Designing a minibinder against a C40 family peptidase from Campylobacteraceae

Target sequence: MYKFKIVLCSLAFSLFMAGCAEKNNALTIGDASISDELAFKLNPETWALLSSIDRKTGKRIGGDCSGFITVLNDRNDNIYFDSSELMEHMSGGGKSAGIYRLYAANNAISTENPRPGDLIFFYNTTSRTKNSKKKQITHIGVVRDVYKDGRVGFIHNTRGRNQLDYMNLKKNNTHRAGTKIENSYIVSCARGDSSCLSANRFAGFGKIAWKL

Starting binder sequence: MDIADEMIEAFIEKGQPDALLAFFRELKRRGASKEELQKYYEKMSELIRKGGFNEEILKELKEEIK

In silico complex, binder last:
Amino acid sequence: MYKFKIVLCSLAFSLFMAGCAEKNNALTIGDASISDELAFKLNPETWALLSSIDRKTGKRIGGDCSGFITVLNDRNDNIYFDSSELMEHMSGGGKSAGIYRLYAANNAISTENPRPGDLIFFYNTTSRTKNSKKKQITHIGVVRDVYKDGRVGFIHNTRGRNQLDYMNLKKNNTHRAGTKIENSYIVSCARGDSSCLSANRFAGFGKIAWKL
Amino acid sequence: MDIADEMIEAFIEKGQPDALLAFFRELKRRGASKEELQKYYEKMSELIRKGGFNEEILKELKEEIK
């Protein structure tokens, strides 16, 4: 019984990847993510994390950007970090910078191939830092949606609320194309200042896969 | 049975019924009809109740069909 169930689960994941042709055809209409097959490759723990993110979106949970990540971590079996791992990297700056250093130390920072559940980092997103020539990690969120056009939807705590915002590295100077947001503002700037768009303060993805 | 059915069963067997919310929403994004979502919901309901899991997630799943 146990061995059969384990084999079925493994086969289901394999079959899900191999057998997605008809579902992918139905699901590729419109703004489907470029990683439709990758979304179905996520393990059960990552799917549960995405549910946790979805339940907290729009809510005032976590207090600030790194506090939201901490709540997700604590509620999902330390999926992002153990406390002892993180403490070794809390040498200065905020907790977002500490998490970034942890991921960098494990070769888990990447500028490409985001997946739902990955961390997303930004630099110079505070009024104190926004005009600095020194890049400082000041903000963190989680990747939620990945689109075929390169647009990434991410959830982050800003001013105490968890909200969906967007980044598109391929269209870094564009805030909005019609009704579609390509890049949200990640810090307050003068109207039309593209330097405050998310793509222009992006510091990397933290690849959750190194922990799984 | 189809791949979505197999995934639903795997989540329950691994004790991860919370995975169902994000997965159900992904099926919607991929174009599952209301009839298909209702079918999956009925399977999820059966497995959650038989497994003795907290049934509050069923309210969340049902709202996704509306």
């Amino acid at each position: 019984m146990y061995k059969f169930k384990i084999v079925l689960c493994s086969l289901a994941f394999s079959l899900f990847m191999a057998g997605c042709a008809e579902k992918n055809n139905a699901l590729t209409i419109g703004d489907a993510s470029i990683s439709d097959e990758l979304a179905f490759k996520l393990n059960p723990e990552t799917w549960a994390l995405l549910s946790s993110i979805d339940r907290k979106t729009g809510k005032r949970i976590g207090g600030d950007c790194s506090g939201f990540i901490t709540v997700l971590n604590d509620r999902n079996d330390n999926i992002y970090f153990d406390s002892s791992e993180l403490m070794e990297h809390m040498s200065g700056g905020g907790k977002s910078a500490g998490i970034y250093r942890l991921y960098a130390a494990n070769n888990a920072i990447s500028t490409e191939n985001p997946r739902p559940g990955d961390l997303i980092f930004f630099y110079n997103t505070t009024s104190r830092t926004k005009n600095s020539k020194k890049k400082q990690i000041t903000h963190i969120g989680v990747v939620r949606d990945v689109y075929k056009d390169g647009r990434v939807g991410f959830i982050h705590n800003t001013r105490g609320r968890n909200q969906l915002d967007y980044m598109n590295l391929k269209k870094n100077n564009t805030h909005r194309a019609g009704t579609k947001i390509e890049n949200s503002y990640i810090v307050s700037c003068a109207r039309g200042d593209s330097s405050c768009l998310s793509a222009n303060r992006f510091a990397g993805f933290g690849k959750i896969a190194w922990k799984l | 049975m189809d791949i979505a059915d197999e995934m639903i069963e795997a989540f329950i067997e691994k004790g991860q019924p919370d995975a169902l919310l994000a997965f159900f929403r992904e099926l919607k994004r991929r174009g599952a009809s209301k009839e298909e979502l209702q079918k999956y919901y009925e399977k999820m309901s059966e497995l959650i109740r038989k497994g003795g899991f907290n049934e509050e997630i069923l309210k969340e799943l049902k709202e996704e069909i509306k």

All structures here are computed, and so is every verdict on whether a mutation helps, harms or leaves binding alone; nothing is measured.

Design 1. The binder's Gln16 sits in a loop against target Pro44. What does Gln16→Tyr do? Prediction: The design ranks better than the start and becomes the best design so far. The binder shifts, and Tyr16 reaches target Glu45 as well as Pro44. Its broad ring probably covers this end of the target helix more fully than glutamine can.

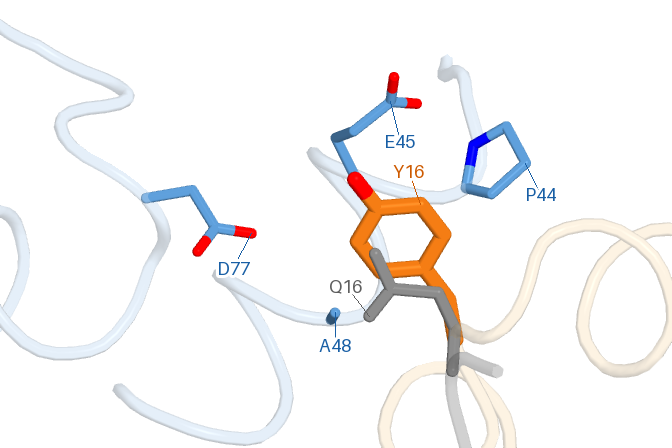
Gln16→Tyr near target Pro44 and Glu45, with the old side chain gray, the new one orange and target residues blue. In every panel, a dashed line is a polar contact in that particular model; the text counts only contacts that most of the models share.

Design 2. Ala19, in the binder's second helix, nestles against target Trp47 and Ala48. How does Ala19→Gly fare? Prediction: It is expected to be a weaker binder, so alanine stays. Gly19 only grazes target Trp47, Ala48 and Ser51, although repositioning brings binder Lys14 onto target Pro44. Losing the methyl group probably leaves a gap and loosens the helix.

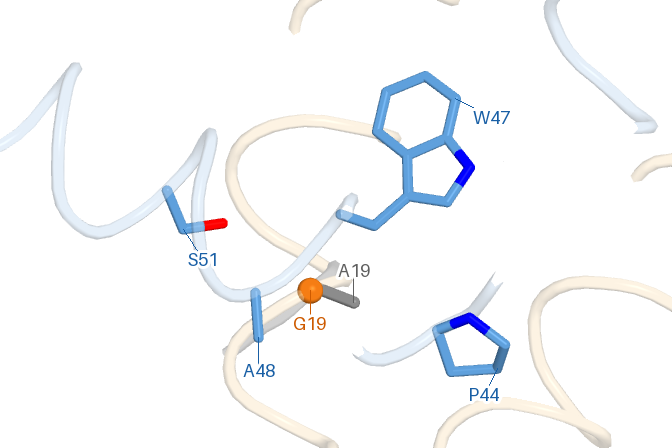
Ala19→Gly with target Pro44, Trp47, Ala48 and Ser51.

Design 3. Further along that helix, Glu26 lies against target Trp47. What follows from Glu26→Ala? Prediction: The design comes out far behind and is dropped. It cannot be placed reliably on the target. Glutamate's carbon stem may cover a part of the tryptophan that alanine is too short to reach.

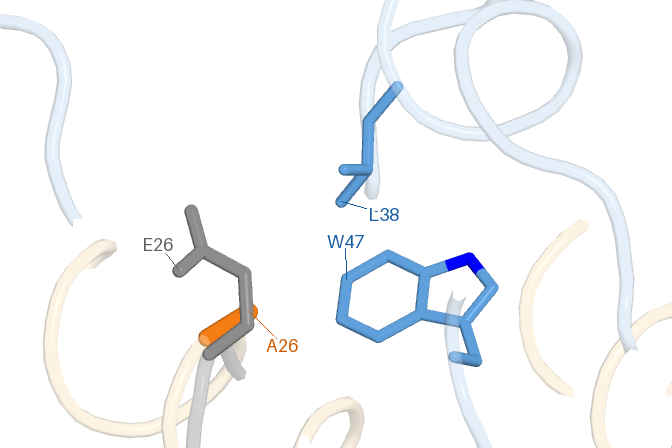
Glu26→Ala, overlaid on the earlier design's pose, with target Leu38 and Trp47.

Design 4. Arg30, late in the binder's second helix, lightly brushes target Leu27, Ile34 and Ser35. Does Arg30→Met make a difference? Prediction: The ranking is about level, and design 1 remains the best design so far. The binder moves, leaving Met30 in faint contact with target Ile29, Ile34 and Ala39. One loose fit seems to replace another.

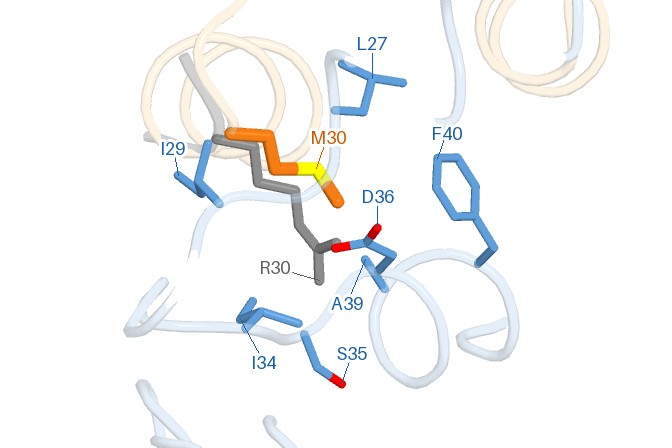
Arg30→Met near target Ile29, Ile34 and Ala39, with the old binder overlaid on the new pose.

Design 5. The binder's loop residue Ala32 just reaches target Ile29, while Glu60, in its fourth helix, forms a salt bridge with target Arg55. What happens with Ala32→Leu and Glu60→Arg? Prediction: The pair ranks far worse and is discarded. No dependable bound arrangement emerges. Arg60 would put a positive charge beside the target's arginine, a plausible cause, though the bulkier loop residue may contribute.

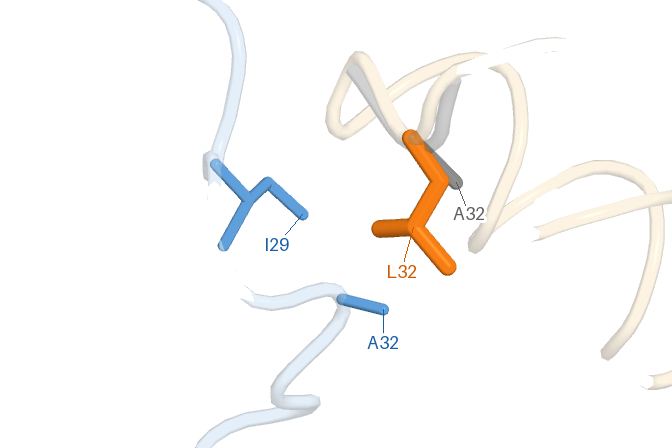
Ala32→Leu, overlaid on the earlier design's pose, with target Ile29 and Ala32.

Design 6. Ile3, in the binder's first helix, skims target Ile34, and Arg30 lightly brushes target Leu27, Ile34 and Ser35. How do Ile3→Lys and Arg30→Met fare together? Prediction: This is expected to be a stronger binder, and both mutations are carried forward in the best design so far. In an adjusted position, Lys3 lies against target Phe40 and Met30 against target Asp36. Binder Phe23 also gains contact with Phe40, and binder Glu26 with Ile34. Lysine's long stem may suit the aromatic ring. Since Met30 alone changes little, the gain probably comes from Lys3 or from the combination.

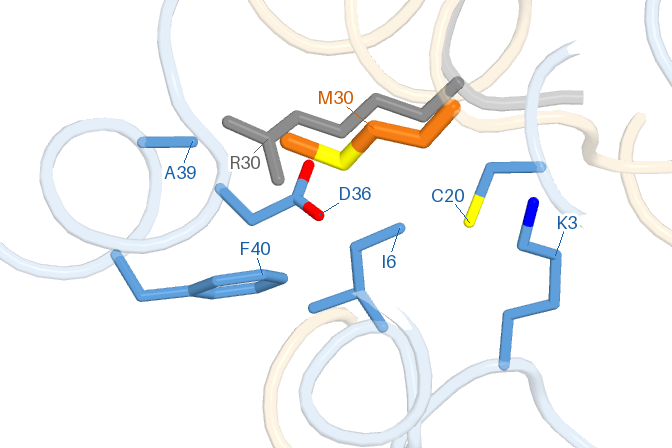
Arg30→Met near target Asp36, Ala39 and Phe40, with the old binder overlaid on the new pose.

Design 7. In this updated binder, Ala19 still rests against target Trp47 and Ala48. What does Ala19→Gly do here? Prediction: It falls far behind design 6, and alanine is kept. The binder's placement becomes uncertain. Two losses on different backgrounds suggest that the methyl group matters for filling space, steadying the helix, or both.

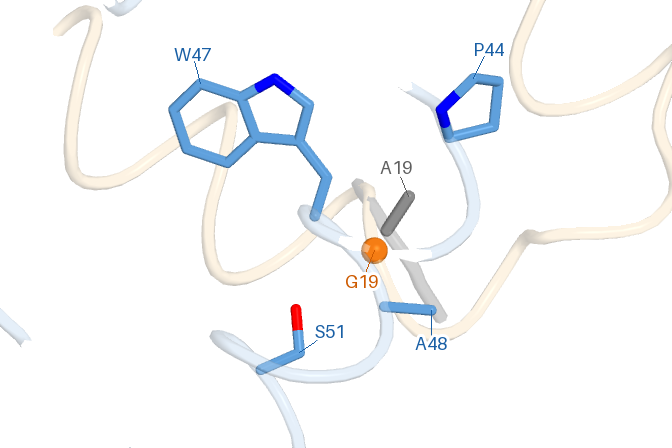
Ala19→Gly, overlaid on the earlier design's pose, with target Trp47 and Ala48.

Design 8. Binder Ala4 grazes target Phe40. Binder Ala22 sits against target Trp47, Leu50 and Ser51, and its backbone hydrogen-bonds to Ser51. What comes of Ala4→Lys with Ala22→Pro? Prediction: A much weaker binder is expected, and neither mutation is kept. Lys4 gains a fuller contact with Phe40, and Pro22 keeps alanine's three neighbors but loses the hydrogen bond. The binder shifts, taking its Leu21 off target Ser51 and Arg55. Proline probably distorts the second helix, although the two mutations are not tested separately.

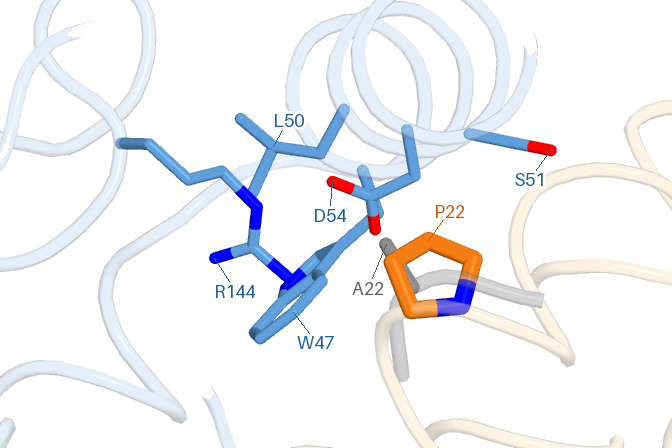
Ala22→Pro with target Trp47, Leu50, Ser51 and Asp54.

Design 9. Lys14, in the binder's first helix, has slight contact with target Pro44, and Leu21, in the second, leans on target Ser51 and Arg55. What about Lys14→Asn with Leu21→Asp? Prediction: The design ranks far worse and is set aside. Asn14 remains marginal, while Asp21 hydrogen-bonds to Ser51 and forms a salt bridge with Arg55. But as the binder moves, its Asp18 and Glu60 lose their bridges to Arg55, and its Arg29 loses a hydrogen bond to target Ser33. The added acid may compete with the existing ones, though Asn14 could share the blame.

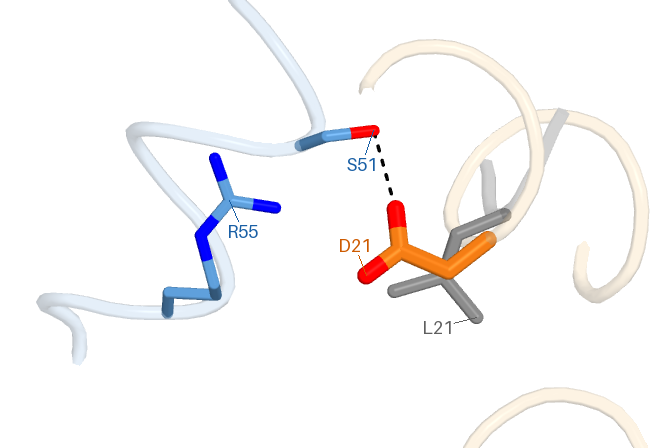
Leu21→Asp with target Ser51 and Arg55.

Design 10. Phe11, in the binder's first helix, rests on target Pro44 and Trp47, and Glu60 pairs with target Arg55. Where do Phe11→Ala and Glu60→Lys leave the design? Prediction: It comes out far behind, so both original residues stay. The complex cannot be modelled with confidence. Removing a large nonpolar ring and reversing a paired charge could each account for this.

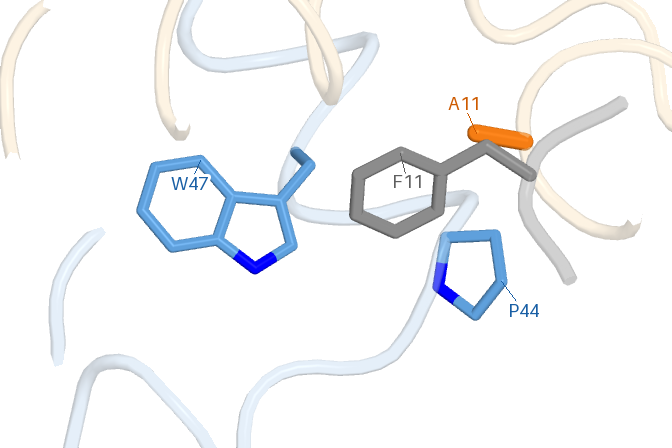
Phe11→Ala, overlaid on the earlier design's pose, with target Pro44 and Trp47.

Design 11. Asp5, in the binder's first helix, has no regular partner on the target, whereas Glu60 has its salt bridge to target Arg55. What is the effect of Asp5→Gly with Glu60→Ser? Prediction: The ranking is far worse, and the pair is dropped. No clear binding position is found. Serine cannot supply the charge for the bridge, and glycine may weaken the first helix; either could matter.

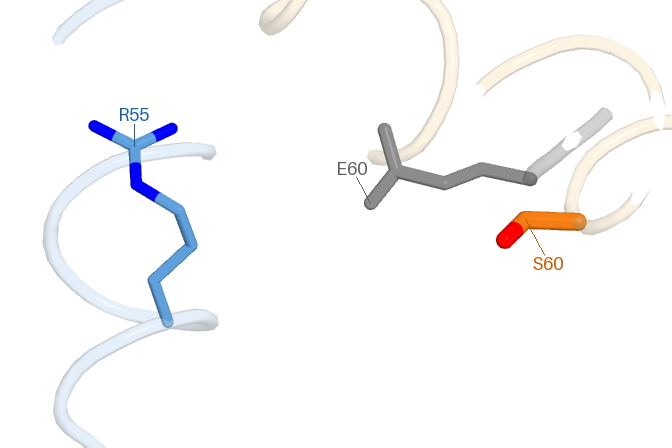
Glu60→Ser with target Arg55.

Design 12. Met7, also in the binder's first helix, lies against target Phe40. How does Met7→Trp compare? Prediction: It is expected to be a far weaker binder, and methionine stays. Its placement on the target is unreliable. The rigid double ring is probably too bulky for a space that flexible methionine can adapt to.

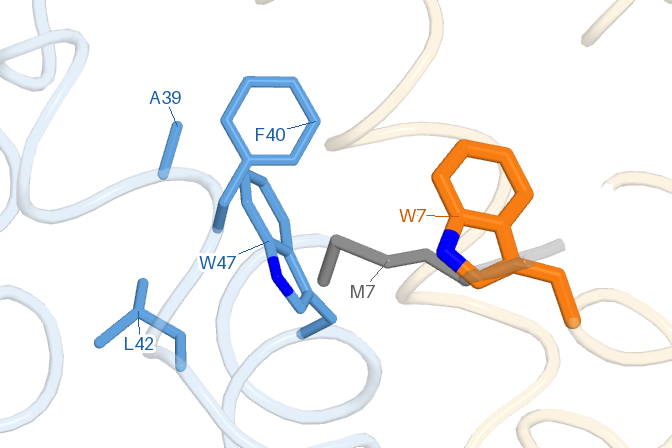
Met7→Trp, overlaid on the earlier design's pose, with target Ala39, Phe40, Leu42 and Trp47.

Design 13. Binder Phe11 covers target Pro44 and Trp47, and binder Met30 meets target Asp36. What do Phe11→Leu and Met30→Phe bring? Prediction: Together they fall far behind and are not adopted. Leu11 keeps only Pro44, and Phe30 contacts target Ser35 instead of Asp36. In the rearranged interface, binder Met7 moves from target Phe40 to Trp47, binder Lys14 gains a salt bridge with target Glu45, and binder Leu21 leaves target Ser51 and Arg55. Leucine may be too small to span phenylalanine's site, but the new ring at position 30 could also drive the movement.

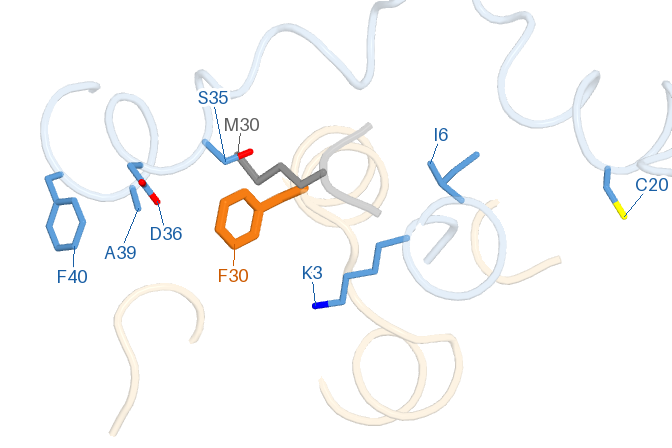
Met30→Phe with target Ser35, Asp36, Ala39 and Phe40.

Design 14. The binder's Ala32 now has no lasting target contact, while its Glu60 both lies along target Arg55 and pairs with its charge. What results from Ala32→Pro with Glu60→Met? Prediction: The design ranks far worse and is left behind. Pro32 finds no steady partner, and Met60 touches Arg55 without a salt bridge. The binder slides, separating its Leu21 from target Ser51 and its Glu26 from target Ile34. Contact without charge may be insufficient at position 60, though proline could also reshape the loop.

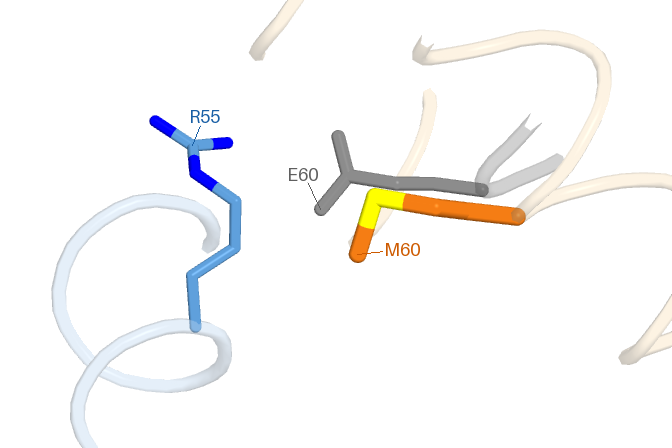
Glu60→Met with target Arg55.

Design 15. Binder Phe11 sits on target Pro44 and Trp47. Asp18, early in the binder's second helix, forms a salt bridge with target Arg55 and a backbone hydrogen bond to target Ser51. How do Phe11→Asn and Asp18→Asn fare? Prediction: Much weaker binding is expected, and both are discarded. The binder has no well-defined position. Asparagine is probably a poor match for the nonpolar patch at one site and lacks the needed charge at the other, but their effects cannot be separated.

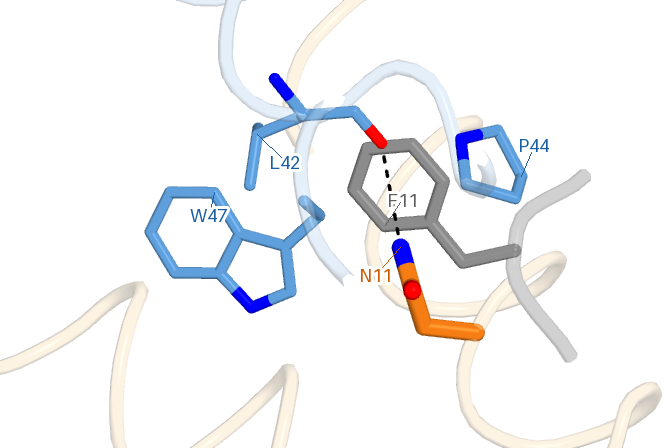
Phe11→Asn, overlaid on the earlier design's pose, with target Leu42, Pro44 and Trp47.

Design 16. Glu64, in the binder's fourth helix, makes glancing contact with target Ile29. What does Glu64→Gln change? Prediction: It comes out roughly even, and design 6 remains the best design so far. Gln64 has no consistent partner, and a shift brings binder Leu27 against target Phe4. The charge at this peripheral position appears to matter little.

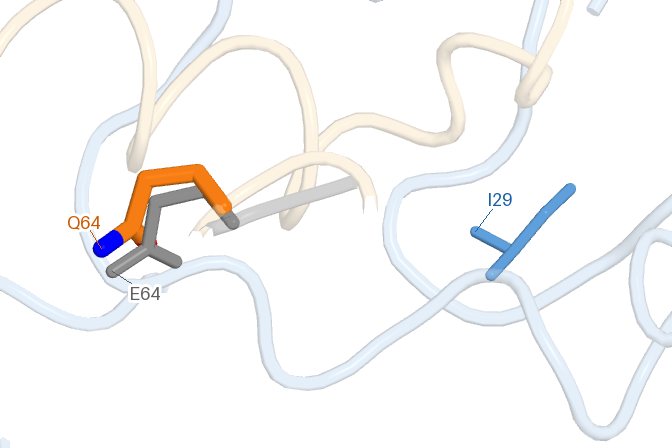
Glu64→Gln with target Ile29.

Design 17. Binder Tyr16 lies over target Pro44 and Glu45, while binder Gly31, in another loop, makes no stable target contact. What happens with Tyr16→Lys and Gly31→Ala? Prediction: The design ranks far worse, and neither mutation is retained. Where it would sit is unclear. Lysine might pair with Glu45, but it gives up the ring that covers Pro44, and alanine may strain a turn suited to glycine. Either could be responsible.

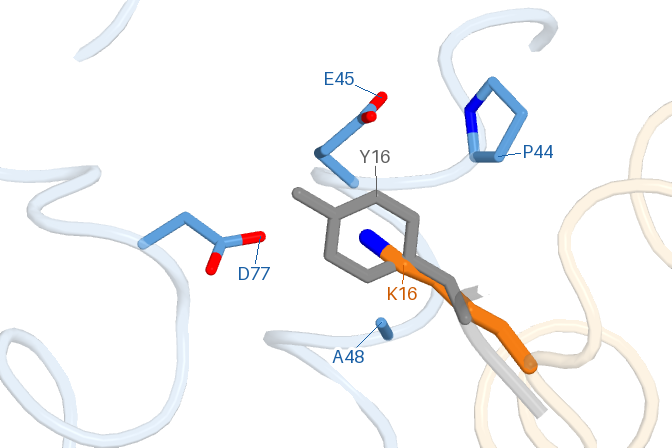
Tyr16→Lys, overlaid on the earlier design's pose, with target Pro44 and Glu45.

Design 18. The binder's Gly31 lies just past its second helix, with no steady partner on the target. What does Gly31→Pro do alone? Prediction: It comes out far behind, so glycine stays. Pro31 merely brushes target Leu15, and the displaced binder loses both the contact of its Glu26 with target Ile34 and the hydrogen bond from its Arg29 to target Ser33. Proline probably forbids a backbone shape that holds these nearby residues in place.

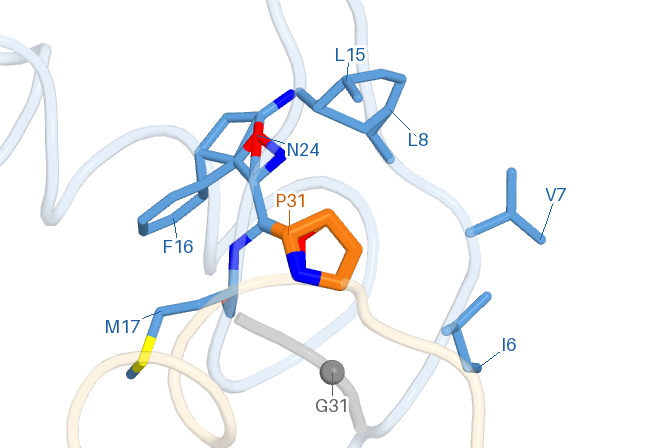
Gly31→Pro with nearby target residues, including Leu15, Phe16 and Met17.

The best overall is design 6, carrying Ile3→Lys, Gln16→Tyr and Arg30→Met. It ranks far better than the start, and its interface is predicted with confidence.

Final binder sequence: MDKADEMIEAFIEKGYPDALLAFFRELKRMGASKEELQKYYEKMSELIRKGGFNEEILKELKEEIK

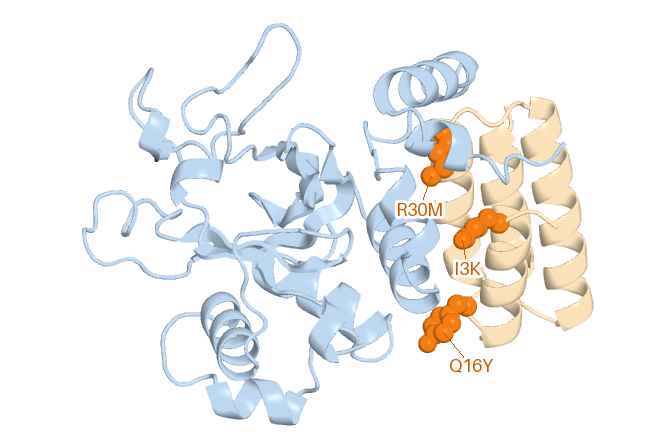
The final complex, with the target pale blue, the binder pale orange and the side chains that differ from the start as orange spheres.

What does this target want from a binder? The predictions favor close coverage of the target helix running from Pro44 to Arg55. Target Trp47 is central, surrounded by the binder's aromatic Phe11 and Phe23, small Ala19 and Ala22, and long Glu26. Tyrosine at binder position 16 extends the coverage over target Pro44 and Glu45, while flexible Lys3 and Met7 join Phe23 against target Phe40.

Toward the other end of that helix, the favored arrangement has acidic Asp18 and Glu60 pairing with target Arg55, nonpolar Leu21 alongside, and basic Arg25 pairing with target Asp54. Binder Glu26 also hydrogen-bonds to the backbone of target Ile34, binder Arg29 to target Ser33, and binder Met30 rests against target Asp36.

The predictions disfavor glycine at binder position 19, alanine at 26, tryptophan at 7 and proline at 31. They also argue against replacing Phe11 or Glu60, or placing aspartate at 21 or proline at 22, although that evidence comes only from paired mutations. A new contact appears to be worth little if it displaces those already holding the binder in place.